# Editing a nanobody against UPF0250 protein A3E87_08110

The target is the bacterial UPF0250 protein A3E87_08110.

Target sequence: MPTEQPSALQFPCEFPIKVIGNNSETFEIEVLTIIKQYVRNLRENAIRTKPSKNSKYLAITITINAQSQQQLDTIYQALNQCPLVQIAL

Starting nanobody (both chains numbered sequentially): QVQLQESGGGLVQAGGSLRLSCAASGTGVRLSNVGWYRQAPGKERELVAGININDRTIYADSVKSRFTISRDNAKNTVYLQMNSLKPEDTAVYYCAARTLPGGARLYWGQGTQVTVSS

All structures and binding effects here are computed rather than measured, and may be mistaken.

## 1. R56I, A104K, R105V

In CDR2, R56 hydrogen-bonds to the target backbone at C82, P83 and V85. In CDR3, A104 rests against target L72 and Y76, while R105 only grazes A8 and Q69.

Predicted binding drops sharply, with no reliable pose. Isoleucine cannot replace arginine's side-chain hydrogen bonds, a plausible cause, though any of the edits could contribute. The starting design remains the current lead.

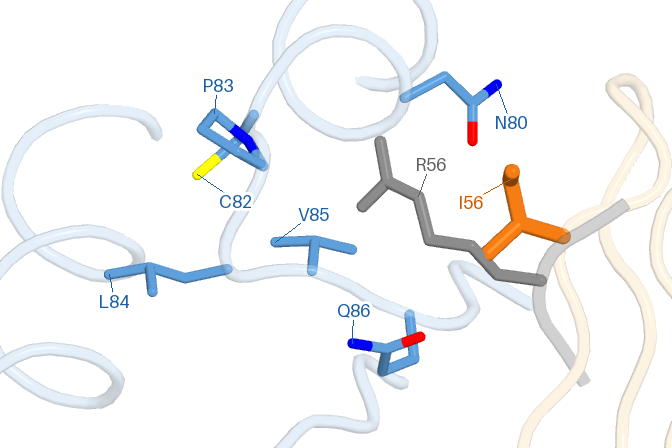
R56I near target C82, P83 and V85, with the old side chain gray, the new one orange and target residues blue. Dashes in these pictures mark polar contacts in a single prediction; the text goes by what most predictions agree on, which may be fewer bonds.

## 2. I58L, G102Y, A104Y

I58 in CDR2 lies against target I20 and Y57. In CDR3, G102 hardly reaches target D73, and A104 contacts L72, D73 and Y76.

The modelled interaction gets stronger, making this the current lead. The pose shifts: L58 meets target Q86, Y104 lies on S7 and A8, and Y102 covers D73 and Y76 while hydrogen-bonding to N80. A ring filling the space beside that helix probably helps, but the edits' contributions cannot be separated.

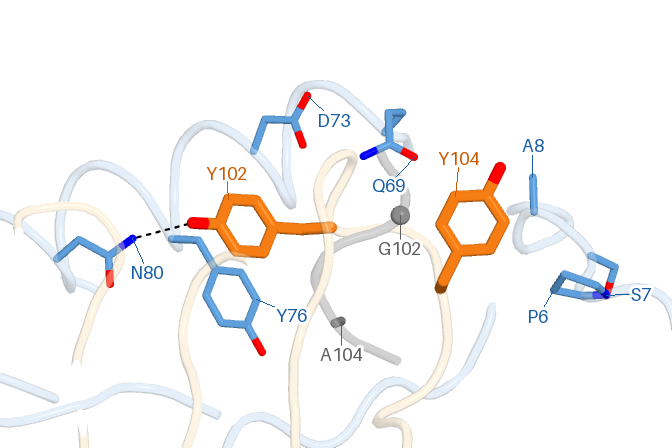
A104Y and G102Y near target S7, A8, D73 and Y76, with the old binder laid onto the new pose.

## 3. R98S

R98 in CDR3 lies against target F15 and L89, and hydrogen-bonds to Y76 and the backbone of P16 and L89.

Predicted binding is greatly reduced, so the edit is dropped. S98 makes no lasting contact, and in the shifted pose the binder's Y102 loses target Y76 and N80. Serine is probably too short to replace arginine, which supplies both a greasy stem and a hydrogen-bonding tip.

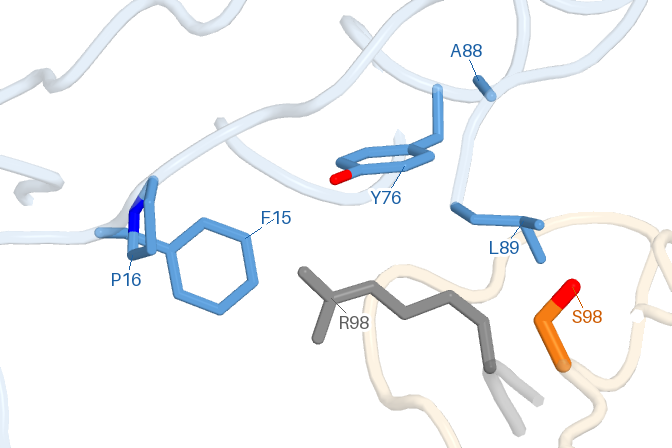
R98S near target F15, P16, Y76 and L89.

## 4. V34P, Y102L, Y104R

V34 in CDR1 just brushes target I87 and L89. Y102 contacts target D73, Y76 and N80, and Y104 sits on S7 and A8.

The modelled interaction is much weaker and no dependable pose emerges. Losing the aromatic rings could be responsible, as could proline distorting the binder's backbone. The current lead stands.

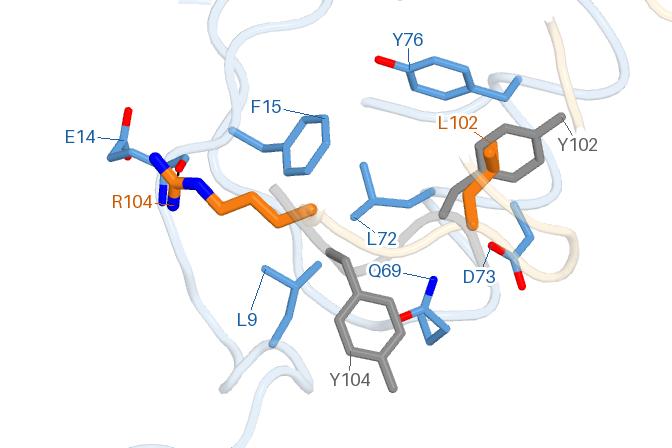
Y102L and Y104R near target L9, F15, D73 and Y76.

## 5. P101R

P101 in CDR3 makes only glancing contact with target Q69 and D73.

Predicted binding falls steeply, leaving no trustworthy pose, and the edit is discarded. Such faint contacts don't explain the loss. Proline restricts the backbone, so it may hold the loop in the shape that presents the neighboring tyrosines.

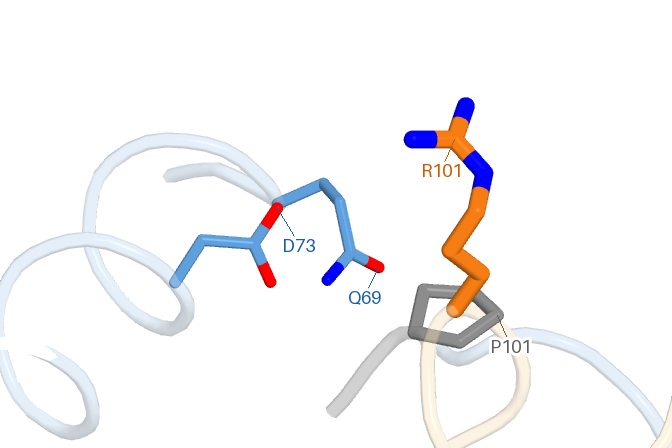
P101R near target Q69 and D73, with the variant laid onto the earlier design's pose.

## 6. G50R, R56P, Y107N

G50 in CDR2 scarcely touches target I87. R56 hydrogen-bonds to the target backbone at C82 and V85, and Y107 in CDR3 rests on target P6.

This variant has far weaker predicted binding and no credible pose. Proline cannot donate R56's hydrogen bonds, and arginine may not fit where glycine was, but neither effect is isolated. None of the edits is kept.

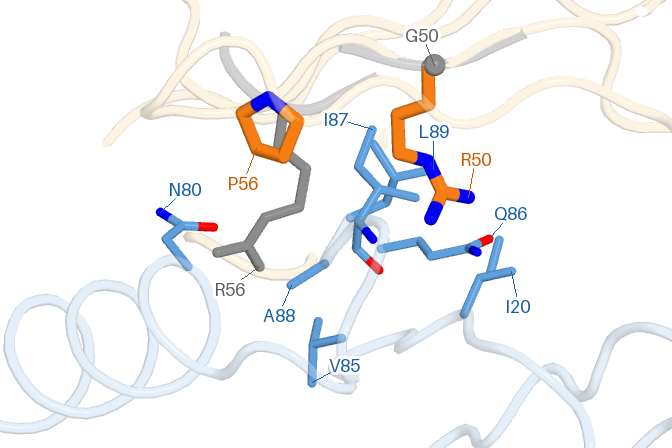
R56P and G50R near target V85, Q86 and I87, with the variant laid onto the earlier design's pose.

## 7. A96T

A96, at the base of CDR3, is at the edge of contact with target L89.

The modelled interaction gets weaker, so alanine stays. T96 comes no closer to engaging L89, while the binder's G103 loses its backbone hydrogen bond to target L9 and Y104 leaves S7. The branched side chain may nudge the loop from its base.

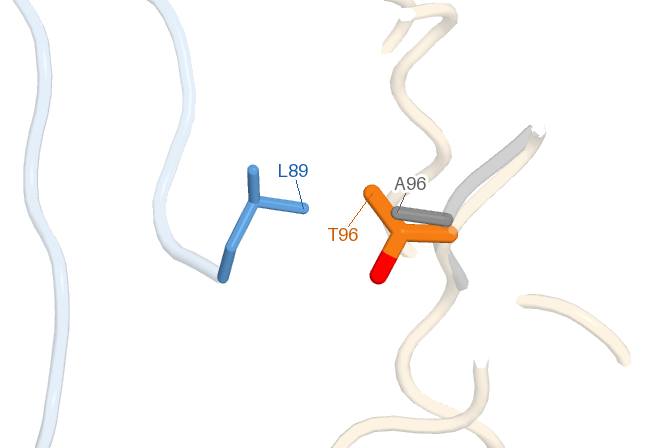
A96T beside target L89.

## 8. I51F, I53T, R56V

These all sit in CDR2. I51 grazes target I87, I53 leans on N80, and R56 holds the backbone of C82 and V85.

Predicted binding is reduced by a wide margin, and the current lead stays. F51 and V56 make no consistent contact, and T53 hardly reaches target N80. The pose moves, and the binder's N33 loses target N80, I87 and A88. The loop seems to lose its grip, though no single edit can be blamed.

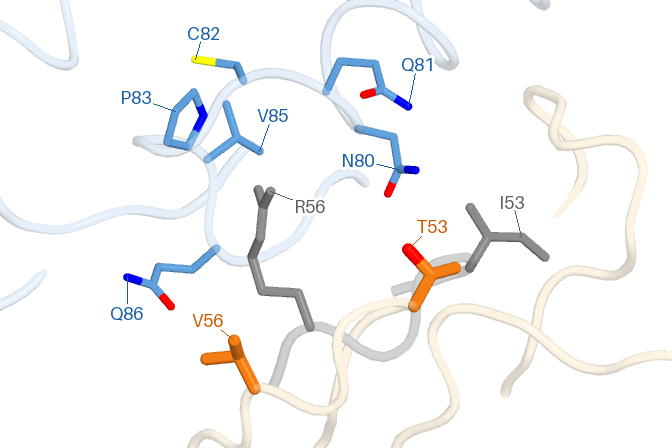
R56V and I53T near target N80, C82 and V85.

## 9. N33S

N33 in CDR1 hydrogen-bonds to target N80 and the A88 backbone, and sits against I87 and A88.

Predicted binding is improved, and the variant becomes the current lead. S33 keeps only the A88 backbone bond, but the binder's N52 now hydrogen-bonds to target N80 and lies against Q86 and I87. The smaller serine probably makes room for N52 to settle in, outweighing Y102's lost bond to target N80.

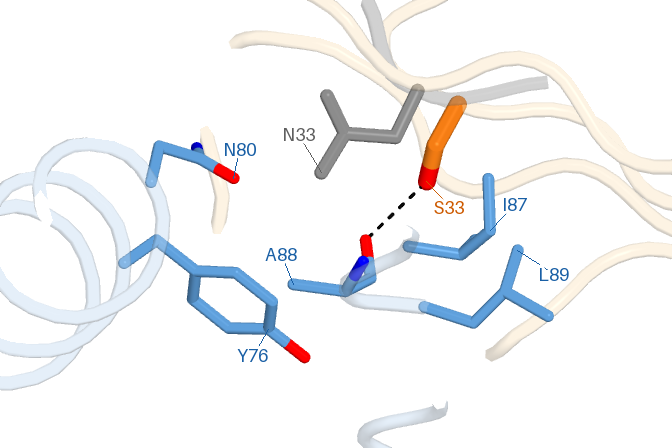
N33S near target N80, I87 and A88.

## 10. N52V, R98T, R105W

N52 in CDR2 hydrogen-bonds to target N80 and the A88 backbone. R98 engages target F15, P16, Y76 and L89, while R105 just brushes L9.

The modelled interaction weakens drastically, without a reliable pose, and the variant is set aside. Valine cannot make N52's side-chain hydrogen bonds, and shortening R98 was already costly alone. Either could account for this, and tryptophan's role is unknown.

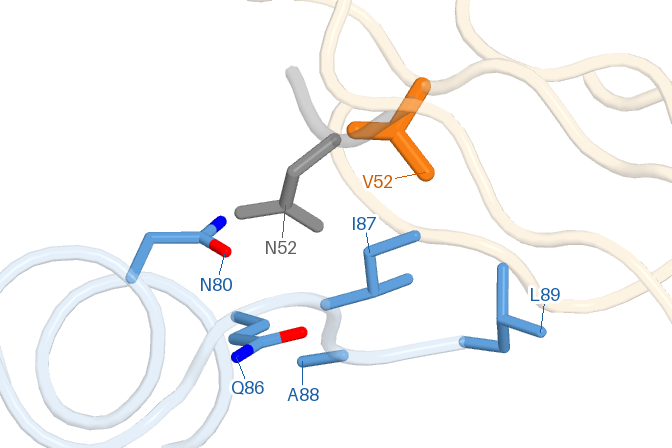
N52V near target N80, Q86, I87 and A88.

## 11. P101H

In the current lead, P101 rests against target Q69.

Predicted binding is much reduced, so proline stays. H101 finds no stable contact, the pose shifts, and the binder's Y102 comes off target D73. Together with P101R, this suggests that the loop depends on proline's rigid, compact shape.

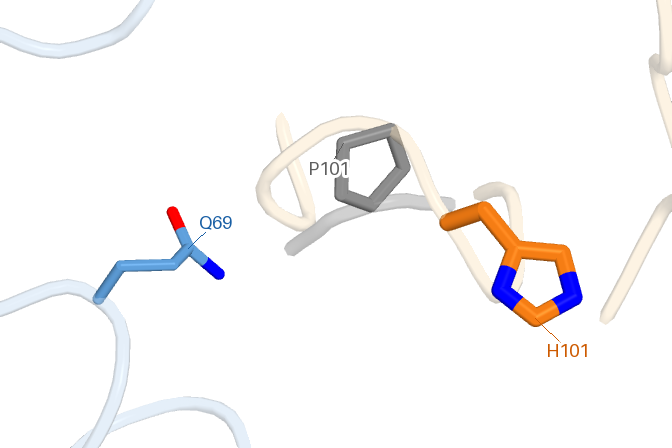
P101H beside target Q69.

## 12. N54A, A96R, Y102W

The binder's N54, in CDR2, hydrogen-bonds to the target backbone at N80. A96 barely reaches target L89, and Y102 covers D73 and Y76.

The modelled interaction gets far weaker, and the edits are dropped. W102 still covers those residues and adds a backbone hydrogen bond to target Q69, but A54 and R96 make no lasting contact. The binder's N52 also loses its bonds to target N80 and A88. Disruption of this polar network is a plausible cause, so tryptophan itself cannot be judged.

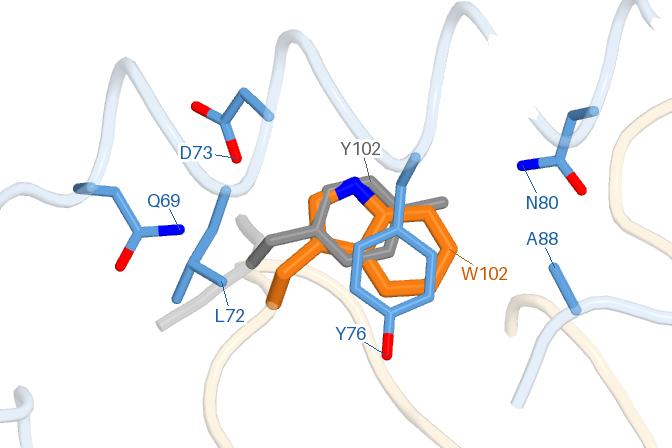
Y102W near target Q69, D73 and Y76.

## 13. Y104W

Y104 lies on S7 and A8, near the target's N-terminus.

Predicted binding suffers a large loss, and tyrosine is retained. W104 actually touches more of the target: P6, L9, Q69, L72 and Y76, plus a hydrogen bond to D73. However, the binder's G103 loses its backbone bond to target L9, and P101 leaves Q69. The bigger ring may gain its contacts by pulling CDR3 out of place.

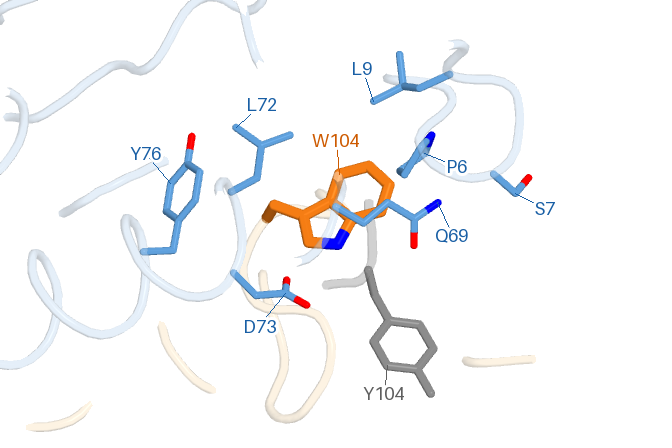
Y104W near target P6, L9, L72, D73 and Y76, with the old binder laid onto the new pose.

## 14. R105I

R105 in CDR3 only skims target L9.

The modelled interaction is far weaker, leaving the current lead in place. I105 reaches target P6, but the pose shifts and the binder's N52 loses target N80 and I87. Arginine's own faint contact doesn't explain this. Its charge, or its influence on loop shape, may matter.

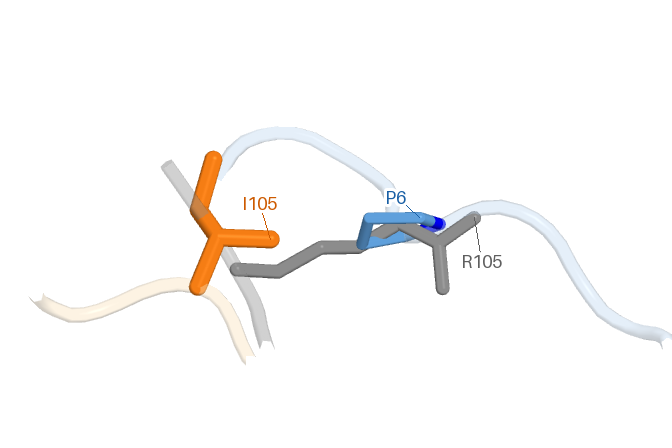
R105I beside target P6, with the old binder laid onto the new pose.

## 15. I51S, R56N, L58V

In CDR2, I51 brushes target I87 and R56 bonds to the backbone of C82 and V85. L58 now nestles against target I20, Y57, Q86 and I87.

Predicted binding collapses, with no dependable pose, so nothing carries forward. Asparagine can donate hydrogen bonds but may lack arginine's reach. The other edits also shorten side chains, leaving the cause unresolved.

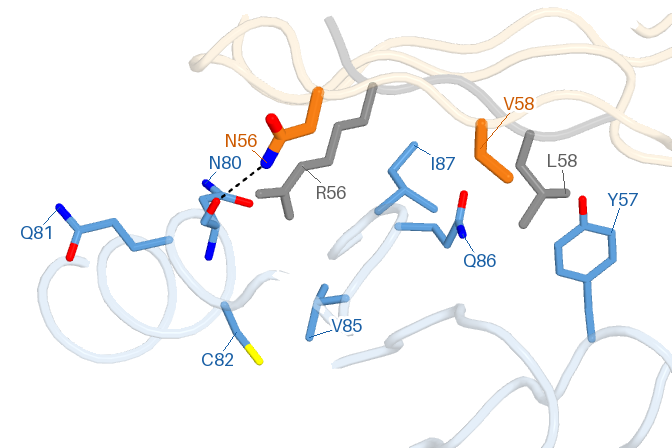
L58V and R56N near target Y57, C82, V85 and Q86.

## 16. L58V

This variant changes only L58, which spans target I20, Y57, Q86 and I87.

The modelled interaction gets weaker, and leucine stays. V58 keeps only target Y57, and the salt bridges from binder E44 and D61 to target K50 and K56 disappear. Valine is presumably too short to cover this largely hydrophobic patch. The loss is smaller than in variant 15, suggesting that the other edits there added to it.

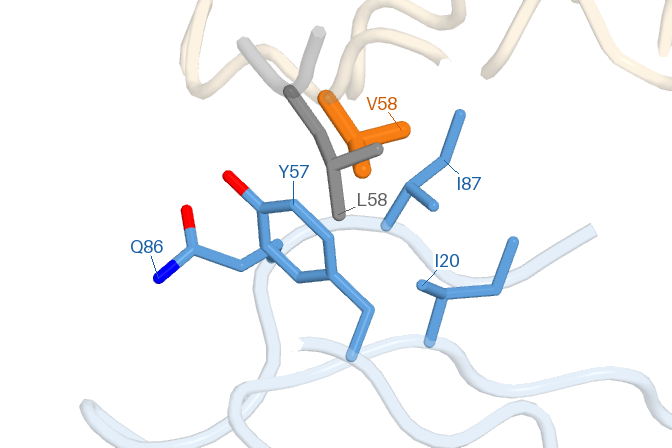
L58V near target I20, Y57, Q86 and I87.

## 17. Y107I

In the current lead, Y107 at the end of CDR3 has no consistent contact with the target.

Predicted binding is improved, and this variant takes over as the current lead. I107 settles against target P6, and the binder's T57 gains a backbone hydrogen bond to target Q86. A compact hydrophobic side chain may suit the proline ring better. The E44 and D61 salt bridges vanish here too, so they appear dispensable.

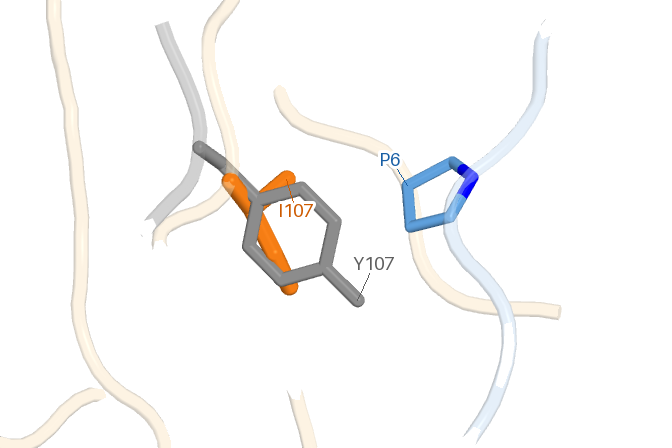
Y107I beside target P6.

## 18. R56I

R56 hydrogen-bonds to the target backbone at C82 and V85, and lies along P83 and Q86.

On its own, this edit makes the modelled interaction much weaker, and it is not kept. I56 merely grazes target Q86 and I87. The binder's N52 loses its bonds to target N80 and A88, and T57 loses its bond to Q86. Arginine therefore seems to anchor CDR2, consistent with every earlier variant that replaced it.

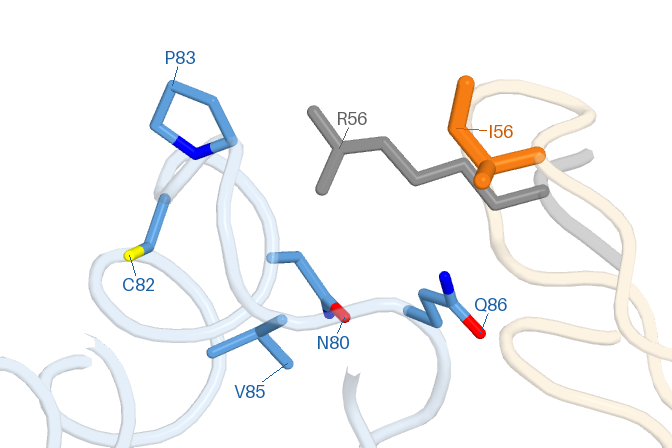
R56I near target C82, P83, V85 and Q86.

## What this target wants from a binder

The best design is variant 17, carrying N33S, I58L, G102Y, A104Y and Y107I. Its predicted binding is far stronger than the starting design's, and its interface is modelled with confidence.

Final sequence: QVQLQESGGGLVQAGGSLRLSCAASGTGVRLSSVGWYRQAPGKERELVAGININDRTLYADSVKSRFTISRDNAKNTVYLQMNSLKPEDTAVYYCAARTLPYGYRLIWGQGTQVTVSS

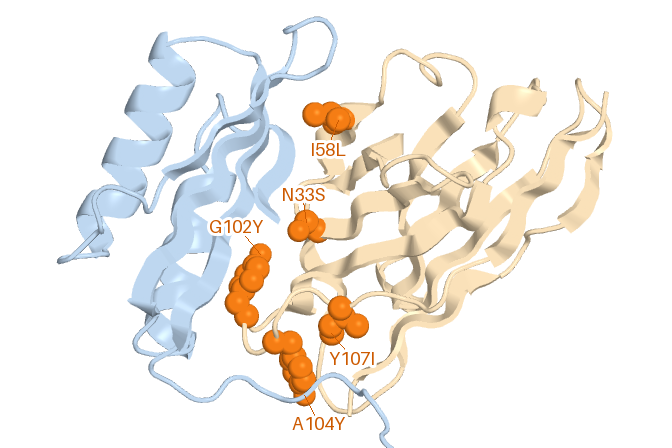
The final complex, with the target pale blue, the binder pale orange and side chains that differ from the start as orange spheres.

The predictions favor two arginine anchors on the binder. R56 hydrogen-bonds to the target backbone at C82 and V85, while R98 lies against target F15 and L89 and bonds to Y76 and the P16 backbone. Around target N80 and A88, they favor a small polar residue at binder position 33, leaving room for N52. Binder position 58 needs enough hydrophobic reach to span target I20, Y57 and I87, which leucine supplies.

In CDR3, the favored arrangement has P101 apparently shaping the loop, Y102 on the target helix at D73 and Y76, Y104 on target P6 through A8, and I107 against P6. The tyrosines arrived together with L58, so their individual benefits are uncertain. R105 is also worth keeping, and in the final model it meets target L9 and the E14 backbone.

The predictions argue against shortening either anchor or L58, replacing P101, putting threonine at 96 or isoleucine at 105, and enlarging Y104 to tryptophan. Extra contacts at one position do not appear to pay when they cost the backbone hydrogen bonds around it.